# Mutational analysis of a nanobody against a proteic killer suppression protein

The target is a bacterial proteic killer suppression protein: MIKSFADKQTQELYSKGKSKKFPADVAPRAARKLEYVDLAVQLEDLKVPPGNRLHPLSGNRQGQHAISINDQWRICFRFEDGDAYEVEVCDYH

The starting nanobody, numbered sequentially rather than by an antibody scheme, is: QVQLVESGGGLVQAGGSLRLSCAASGSISSFLYMGWYRQAPGKQRELVAAIHIKGNIRYADSVKGRFTLSRDNAKNTVYLQMNSLKPEDTAVYYCNVDDVGSYWGQGTQVTVSS

This is the structural model for those sequences.
């Protein structure tokens, strides 16, 4: 389950299902994938569908994972003991 | 297109049991999640239980240990066994199938009297 968000924009998108702070084509897809992060009981659940492209992050995001929303946007999070922390919808840089 | 047929709701005394069923029909080849949500009057719809395509089950904390989700893969059907029912479990229960799109049943009323 999601236990914390890294920012208010992601929290608003998740609780309301919409947000004007994200592109109109990104927000609904992001909200749906946030729900998958909430439902996951283990990290491997998020390997499906393959388009999630679940992968660990490195550098200043060491210990985090990401799933893709599209080529430009992803959801980053820490996953510990069946729960997700510091959940963030962010663009690639 | 997926069609969902829900059954098993009704009126029951506190401490009693009910079993909900939801059959998915149509041309669904696989679905990522199948399960149940509920909505009480004046509240937002909330998760009850969902089963992942790989078989893992997420339960809401409020129902854990009292409700059991199960699936018949051959029939694309999920069952929600609800035991030790409480008045706070009173809600409309919606079946949900999530694949490429999200599909919802019409809902079945569960009423738990004290």
């Amino acid at each position: 389950m999601i236990k914390s968000f890294a920012d208010k924009q992601t929290q608003e998108l998740y609780s309301k299902g919409k947000s004007k702070k994200f592109p109109a084509d990104v927000a609904p897809r992001a909200a749906r994938k946030l729900e998958y992060v909430d439902l996951a009981v283990q990290l491997e659940d998020l390997k499906v569908p393959p388009g999630n492209r679940l992968h660990p992050l490195s550098g200043n995001r060491q210990g985090q994972h990401a799933i893709s929303i599209n080529d430009q946007w992803r959801i980053c999070f820490r996953f510990e003991d069946g729960d997700a922390y510091e959940v963030e919808v962010c663009d690639y840089h | 297109q997926v069609q969902l047929v829900e059954s098993g709701g009704g009126l029951v005394q506190a401490g009693g049991s009910l079993r909900l069923s939801c059959a998915a029909s149509g041309s669904i080849s696989s679905f990522l999640y199948m399960g149940w949500y509920r909505q009480a009057p004046g509240k937002q719809r909330e998760l009850v239980a969902a089963i992942h395509i790989k078989g893992n089950i997420r339960y809401a904390d409020s129902v854990k240990g009292r409700f059991t989700l199960s699936r018949d893969n051959a029939k694309n059907t999920v069952y929600l066994q609800m035991n030790s029912l409480k008045p706070e479990d009173t809600a409309v229960y919606y079946c949900n199938v999530d694949d490429v799109g999200s599909y919802w049943g019409q809902g079945t009323q569960v009423t738990v009297s004290s």

All structures and binding outcomes described here are computed predictions, not experimental measurements.

1. The first variant introduces L32I, K54I and N56I into the starting nanobody, the initial template. Binder L32 in CDR1 rests against target Y36, V48 and P49; in CDR2, K54 grazes target V48, while N56 contacts target V41 and hydrogen-bonds to D45. Interaction is predicted to be strongly disfavoured, and the template is kept. No reliable pose emerges, although losing the bond to D45 is one plausible cost.

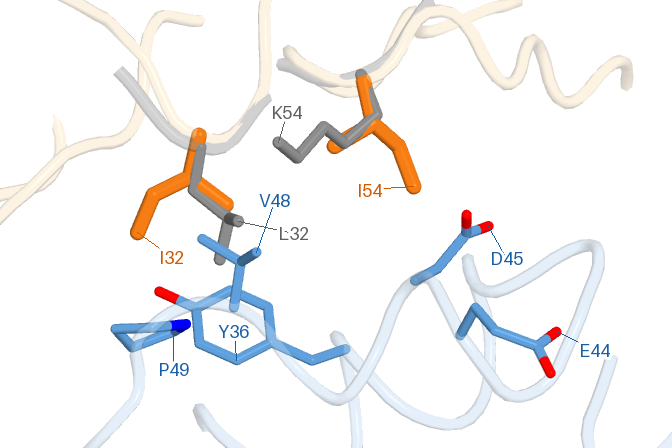
L32I and K54I on the template's pose near target Y36, V48 and P49, with old side chains gray, new ones orange and target residues blue. These views use one predicted model apiece and draw its polar contacts as dashes; a bond that most other predictions lack is treated as absent in the text.

2. The next variant combines L32Y, R58T and D98S. Binder L32 lies against target Y36, V48 and P49. R58 in CDR2 covers target M1, L39 and V41 and hydrogen-bonds to the A40 and G82 backbones, while D98 in CDR3 pairs with target R32 and hydrogen-bonds to Y36. This binder greatly underperforms the template in predicted binding. Its placement is uncertain, perhaps because two polar anchors disappear together.

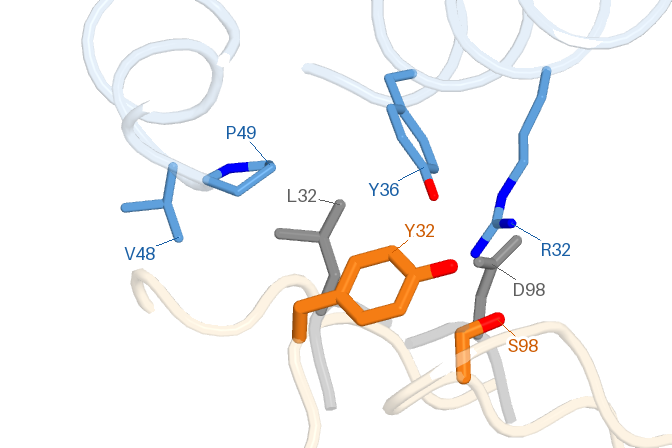
L32Y and D98S on the template's pose, beside target R32, Y36 and P49.

3. Mutations Y33R, H52N and R58K replace a CDR1 ring lying on target Y36 and L39, a CDR2 histidine bonded to the target D45 backbone, and the arginine spanning target M1, L39 and V41. The modelled interaction loses much strength against the template. No dependable pose results; keeping a positive charge at position 58 is evidently insufficient in this combination.

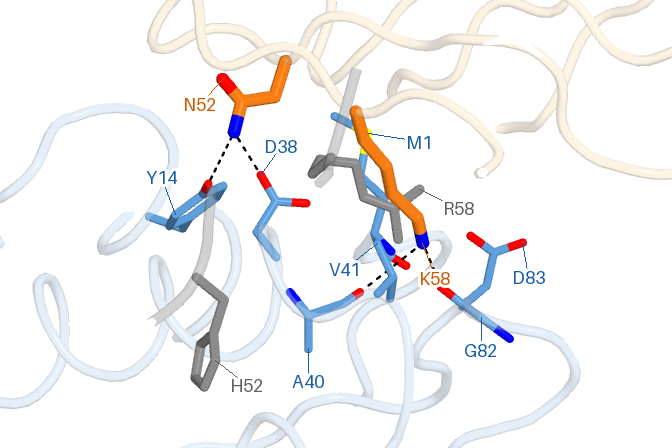
R58K and H52N with target M1, D38, A40 and V41.

4. N56S, R58Y and D99K alter the binder's hydrogen bond partner for target D45, its arginine over target M1, L39 and V41, and a CDR3 residue whose backbone bonds to target R32. The prediction marks this variant as a heavy loss for binding. Its contacts are unresolved, but tyrosine may fail to reproduce arginine's hydrogen bonds, and lysine may repel target R32.

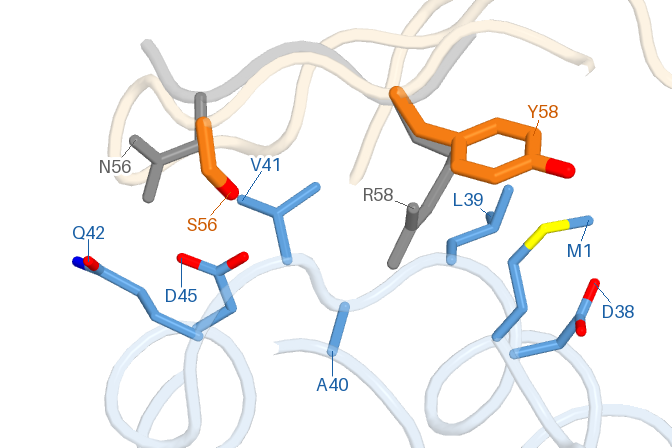
R58Y and N56S on the template's pose, near target L39, V41 and D45.

5. L32I is now joined by D98S and D99E. Binder L32 touches target Y36, V48 and P49; D98 engages target R32 and Y36 but lies near the like-charged E35; and the D99 backbone bonds to target R32. Interaction is predicted to be favoured, and this variant becomes the template. I32 retains target Y36 and P49, S98 only brushes Y36, the E99 backbone bonds to Y36, and binder H52 gains contact with target V48. Added packing or reduced repulsion may offset the lost salt bridge, though no mutation can be credited alone.

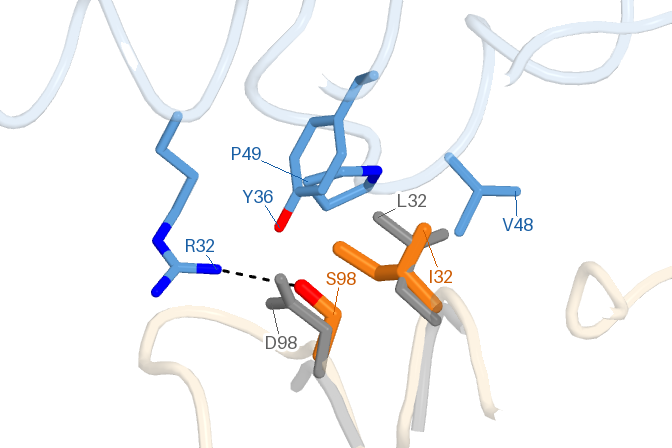
L32I and D98S with target R32, Y36, V48 and P49.

6. H52W, N56T and R58A all fall in CDR2, where H52 meets target D45 and V48, N56 meets V41 and D45, and R58 covers M1, L39 and V41. This binder falls far short of the template in predicted binding and cannot be placed reliably. Alanine lacks arginine's reach, and tryptophan may be too bulky for the histidine's site.

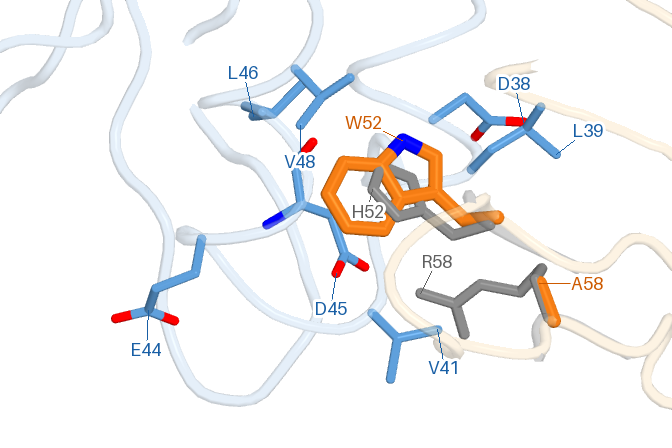
R58A and H52W on the template's pose, near target L39, V41, D45 and V48.

7. V100E, G101D and S102R put charges into CDR3, where the V100 backbone bonds to target R32 and the other two residues merely skim it. The modelled interaction gains strength, and all three mutations enter the template. E100 forms a salt bridge with target R29, and R102 with target E35, while the backbones of binder residues 99 to 101 bond to target R32. R102 also lies against that arginine, so the complementary pairings appear to outweigh some repulsion.

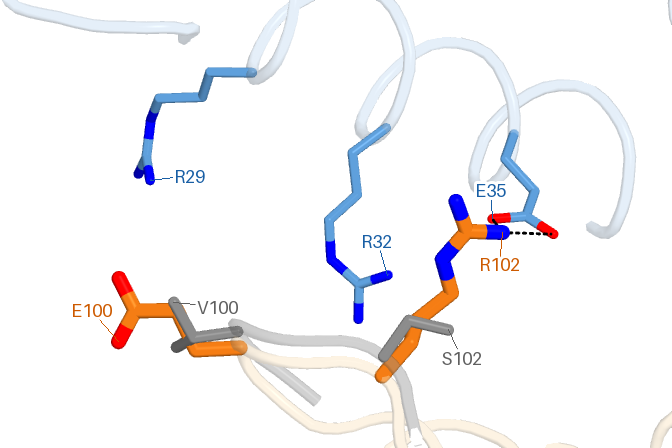
V100E and S102R with target R29, R32 and E35.

8. Y33W, N56K and R58Q change the binder residues facing, respectively, target Y36 and L39, target V41 and D45, and target M1, L39 and V41. The result is a large loss in computed binding, with no trustworthy pose. Larger side chains at 33 and 56 may crowd the interface, while glutamine removes the charge at 58.

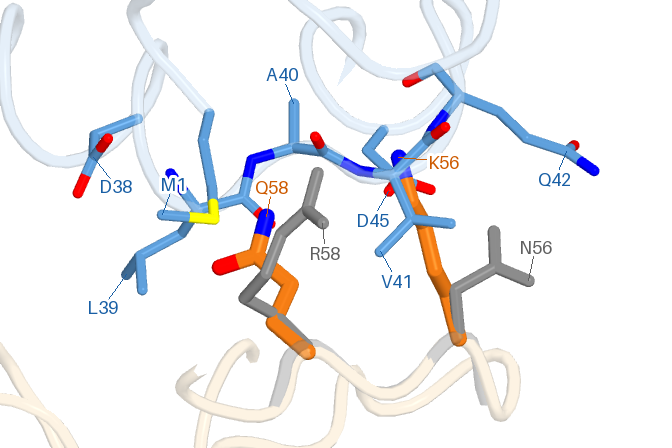
R58Q and N56K on the template's pose, near target M1, L39, V41 and D45.

9. N56S shortens the side chain contacting target V41 and D45. It comes with two reversions: S98D, at a serine grazing target R32, and E99D, at a residue whose backbone bonds to target R32 and Y36. Interaction is predicted to be strongly favoured, and the variant becomes the template. S56 keeps the bond to target D45, D98 recovers its salt bridge with R32 and hydrogen bond to Y36, and D99 makes no lasting contact. Binder R58 trades its bonds to target A40 and G82 for a salt bridge and backbone bond with D38, and binder E100 reaches target P49. The added salt bridges plausibly contribute, and the tolerance of serine here suggests that variant 4 suffered from its other mutations.

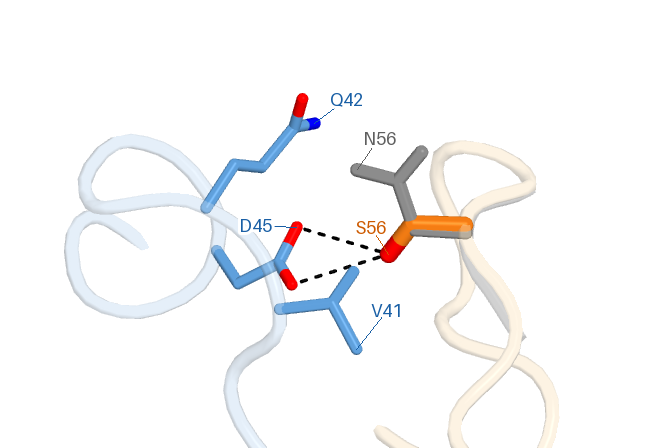
N56S with target V41, Q42 and D45.

10. H52F, S56T and R58V replace both CDR2 residues that hydrogen-bond to target D45, along with the arginine now paired with target D38. This binder greatly underperforms the template in predicted binding. No pose is secure, possibly because phenylalanine and valine cannot supply the polar contacts of histidine and arginine.

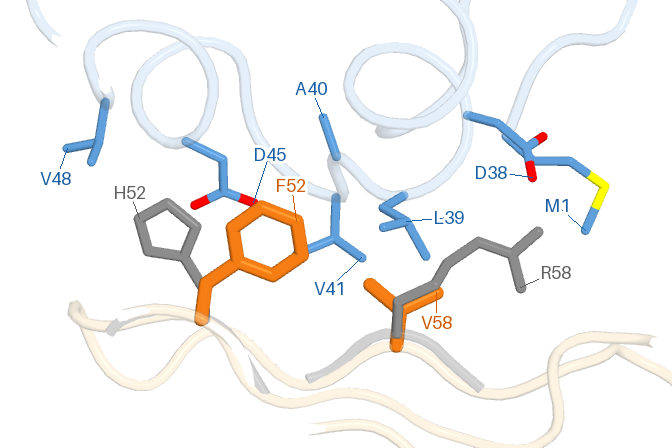
R58V and H52F on the template's pose, near target D38, D45 and V48.

11. Y33G, R58G and D98I replace the ring on target Y36 and L39 and the side chains paired with target D38 and R32. The modelled interaction weakens sharply against the template. The nanobody shifts, both glycines make only marginal contact, and I98 settles against target E35, Y36 and L39. New contacts, including a hydrogen bond from framework Y37 to target D38, apparently cannot repay the lost packing and salt bridges.

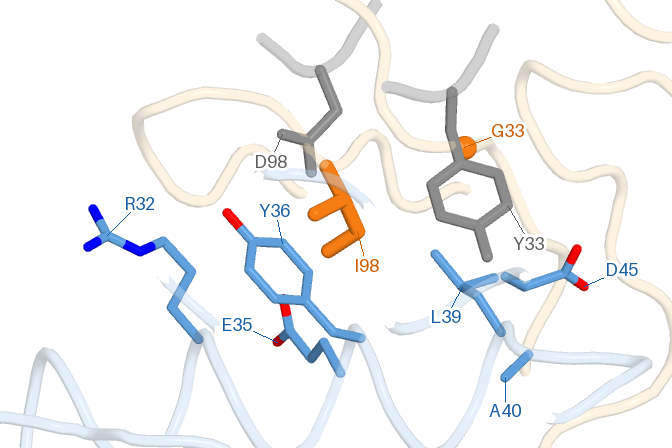
D98I and Y33G with target R32, E35, Y36 and L39.

12. Y33F, S56T and I57L are conservative mutations at binder residues that lie on target Y36 and L39, bond to D45, and graze V41, respectively. The prediction makes this a heavy loss for binding. F33 and L57 keep the same partners, and T56 retains the bond while adding packing against target Q42 and D45. These contacts do not explain the loss.

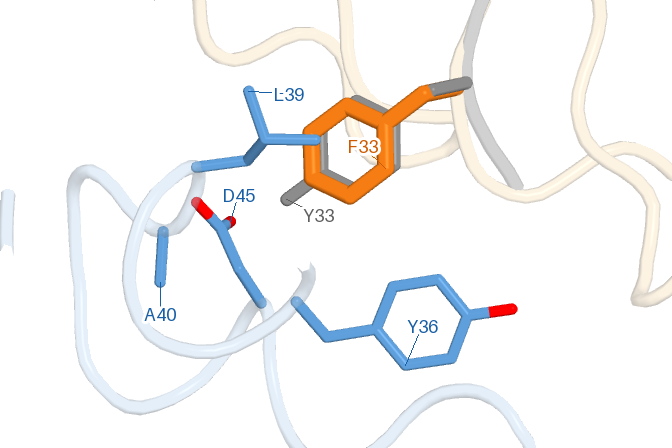
Y33F with target Y36, L39, A40 and D45.

13. Y33R, A50V and R58D surround target L39: binder Y33 and R58 both rest on it, and A50 in CDR2 just reaches it. R58 also pairs with target D38. Interaction is predicted to be strongly disfavoured. With no reliable pose, a reasonable inference is that aspartate repels target D38 and that arginine is a poor substitute for the aromatic ring.

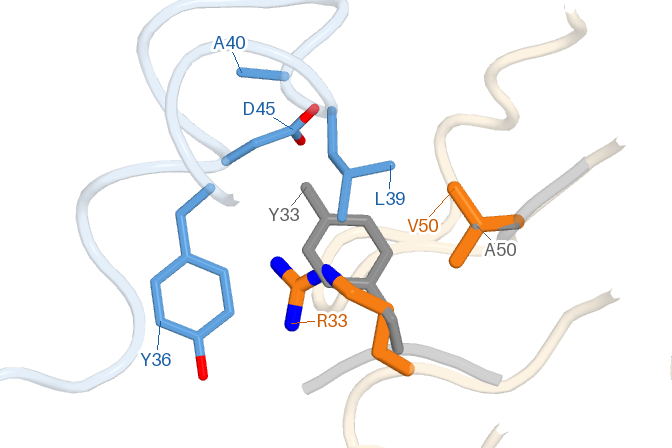
Y33R and A50V on the template's pose, near target Y36 and L39.

14. Y33H, E100R and D101L alter the ring on target Y36 and L39, a glutamate touching target P49 and bonded through its backbone to R32, and an aspartate that now only skims R32. This binder trails the template by far in predicted binding. H33 keeps both partners and R100 keeps the backbone bond, but contact with target P49 is lost, and binder R58 returns from target D38 to A40 and G82. That lost salt bridge, or a more positive CDR3 beside target R32, may be responsible.

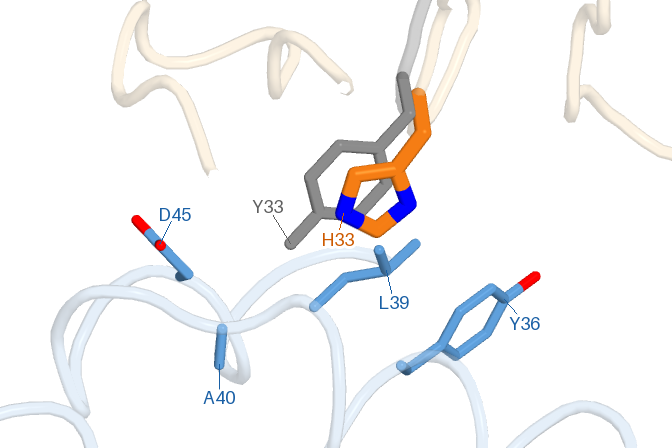
Y33H with target Y36, L39, A40 and D45.

15. Y33L, R58D and D98Q change the binder's ring over target Y36 and L39 and its salt bridge partners for target D38 and R32. The computed interaction loses much of the template's strength, and its geometry is uncertain. The likely costs are a neutral side chain facing target R32 and a like charge facing D38.

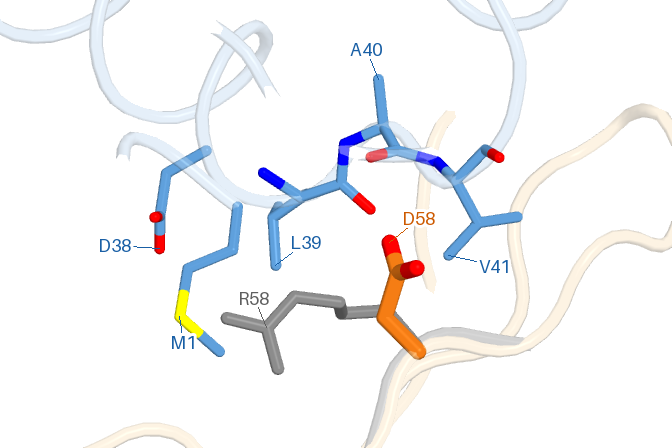
R58D on the template's pose, near target M1, D38, L39 and V41.

16. A50S, S56T and R102S affect a light contact with target L39, the hydrogen bond to target D45, and an arginine that lies on target R32 and pairs with E35. This variant counts as a large loss in predicted binding. S50 still grazes target L39, and T56 bonds to D45 and touches Q42, but S102 only brushes R32. The salt bridge to target E35 disappears, as does that between binder R58 and target D38, which together could explain the decline.

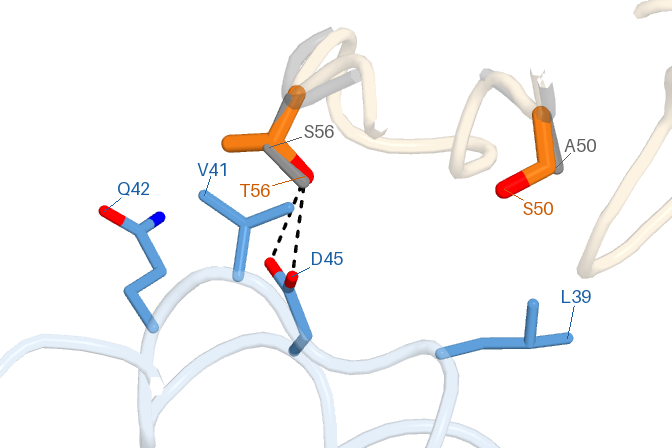
S56T and A50S with target L39, V41, Q42 and D45.

17. Y33R, I57L and R58Y replace the ring on target Y36 and L39, a marginal contact with target V41, and the arginine engaging target M1, D38, L39 and V41. Interaction is predicted to be strongly disfavoured, and no credible pose is found. Exchanging tyrosine and arginine preserves overall charge, suggesting that where each group sits is what matters.

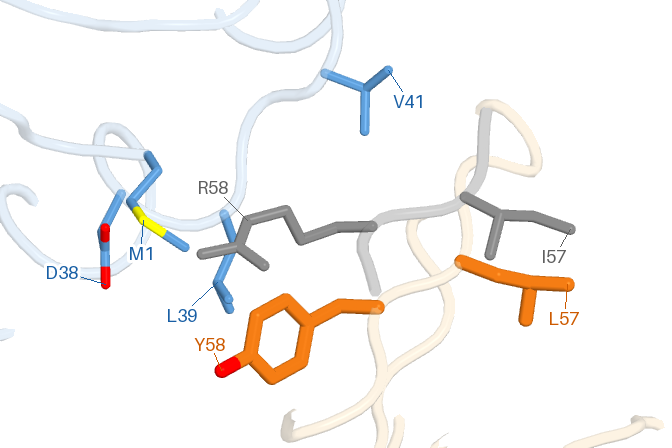
R58Y and I57L with target M1, D38, L39 and V41.

The best design is variant 9, which is predicted to bind far better than the starting nanobody and differs from it by L32I, N56S, V100E, G101D and S102R. Its interface is modelled with confidence, and its sequence is: QVQLVESGGGLVQAGGSLRLSCAASGSISSFIYMGWYRQAPGKQRELVAAIHIKGSIRYADSVKGRFTLSRDNAKNTVYLQMNSLKPEDTAVYYCNVDDEDRYWGQGTQVTVSS

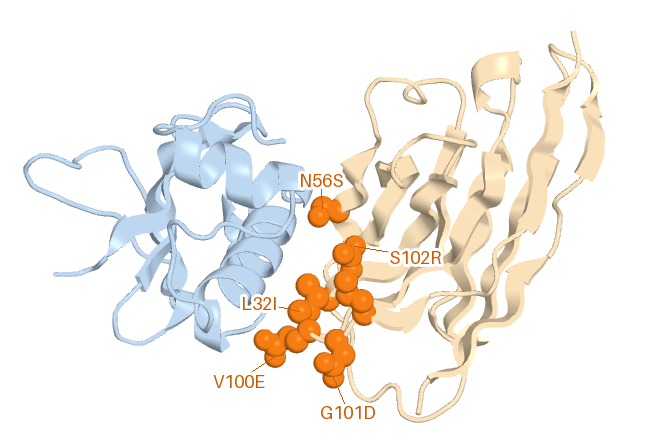
The final complex, with the target pale blue, the binder pale orange and side chains that differ from the start as orange spheres.

The predictions favour a nonpolar centre flanked by complementary charges. Binder I32, Y33 and framework L47 together cover target Y36, L39 and P49. In CDR2, H52 and a small polar S56 hydrogen-bond to target D45, while R58 offers both a long chain for target M1, L39 and V41 and a positive charge for D38. In CDR3, the preferred arrangement is a mostly acidic loop around target R32, with D98 forming the salt bridge and R102 pairing with target E35. Serine at 98 is tolerated in one combination.

The predictions disfavour every variant that replaces binder Y33, H52 or R58, even conservatively, and every one with threonine, isoleucine or lysine at 56. They also argue against removing R102 or the acidic pair at 100 and 101. Since these mutations always occur in combination, their individual costs remain inferred, but the safest course is to keep tyrosine at 33, histidine at 52, serine at 56 and the charges that complement target R32, E35 and D38.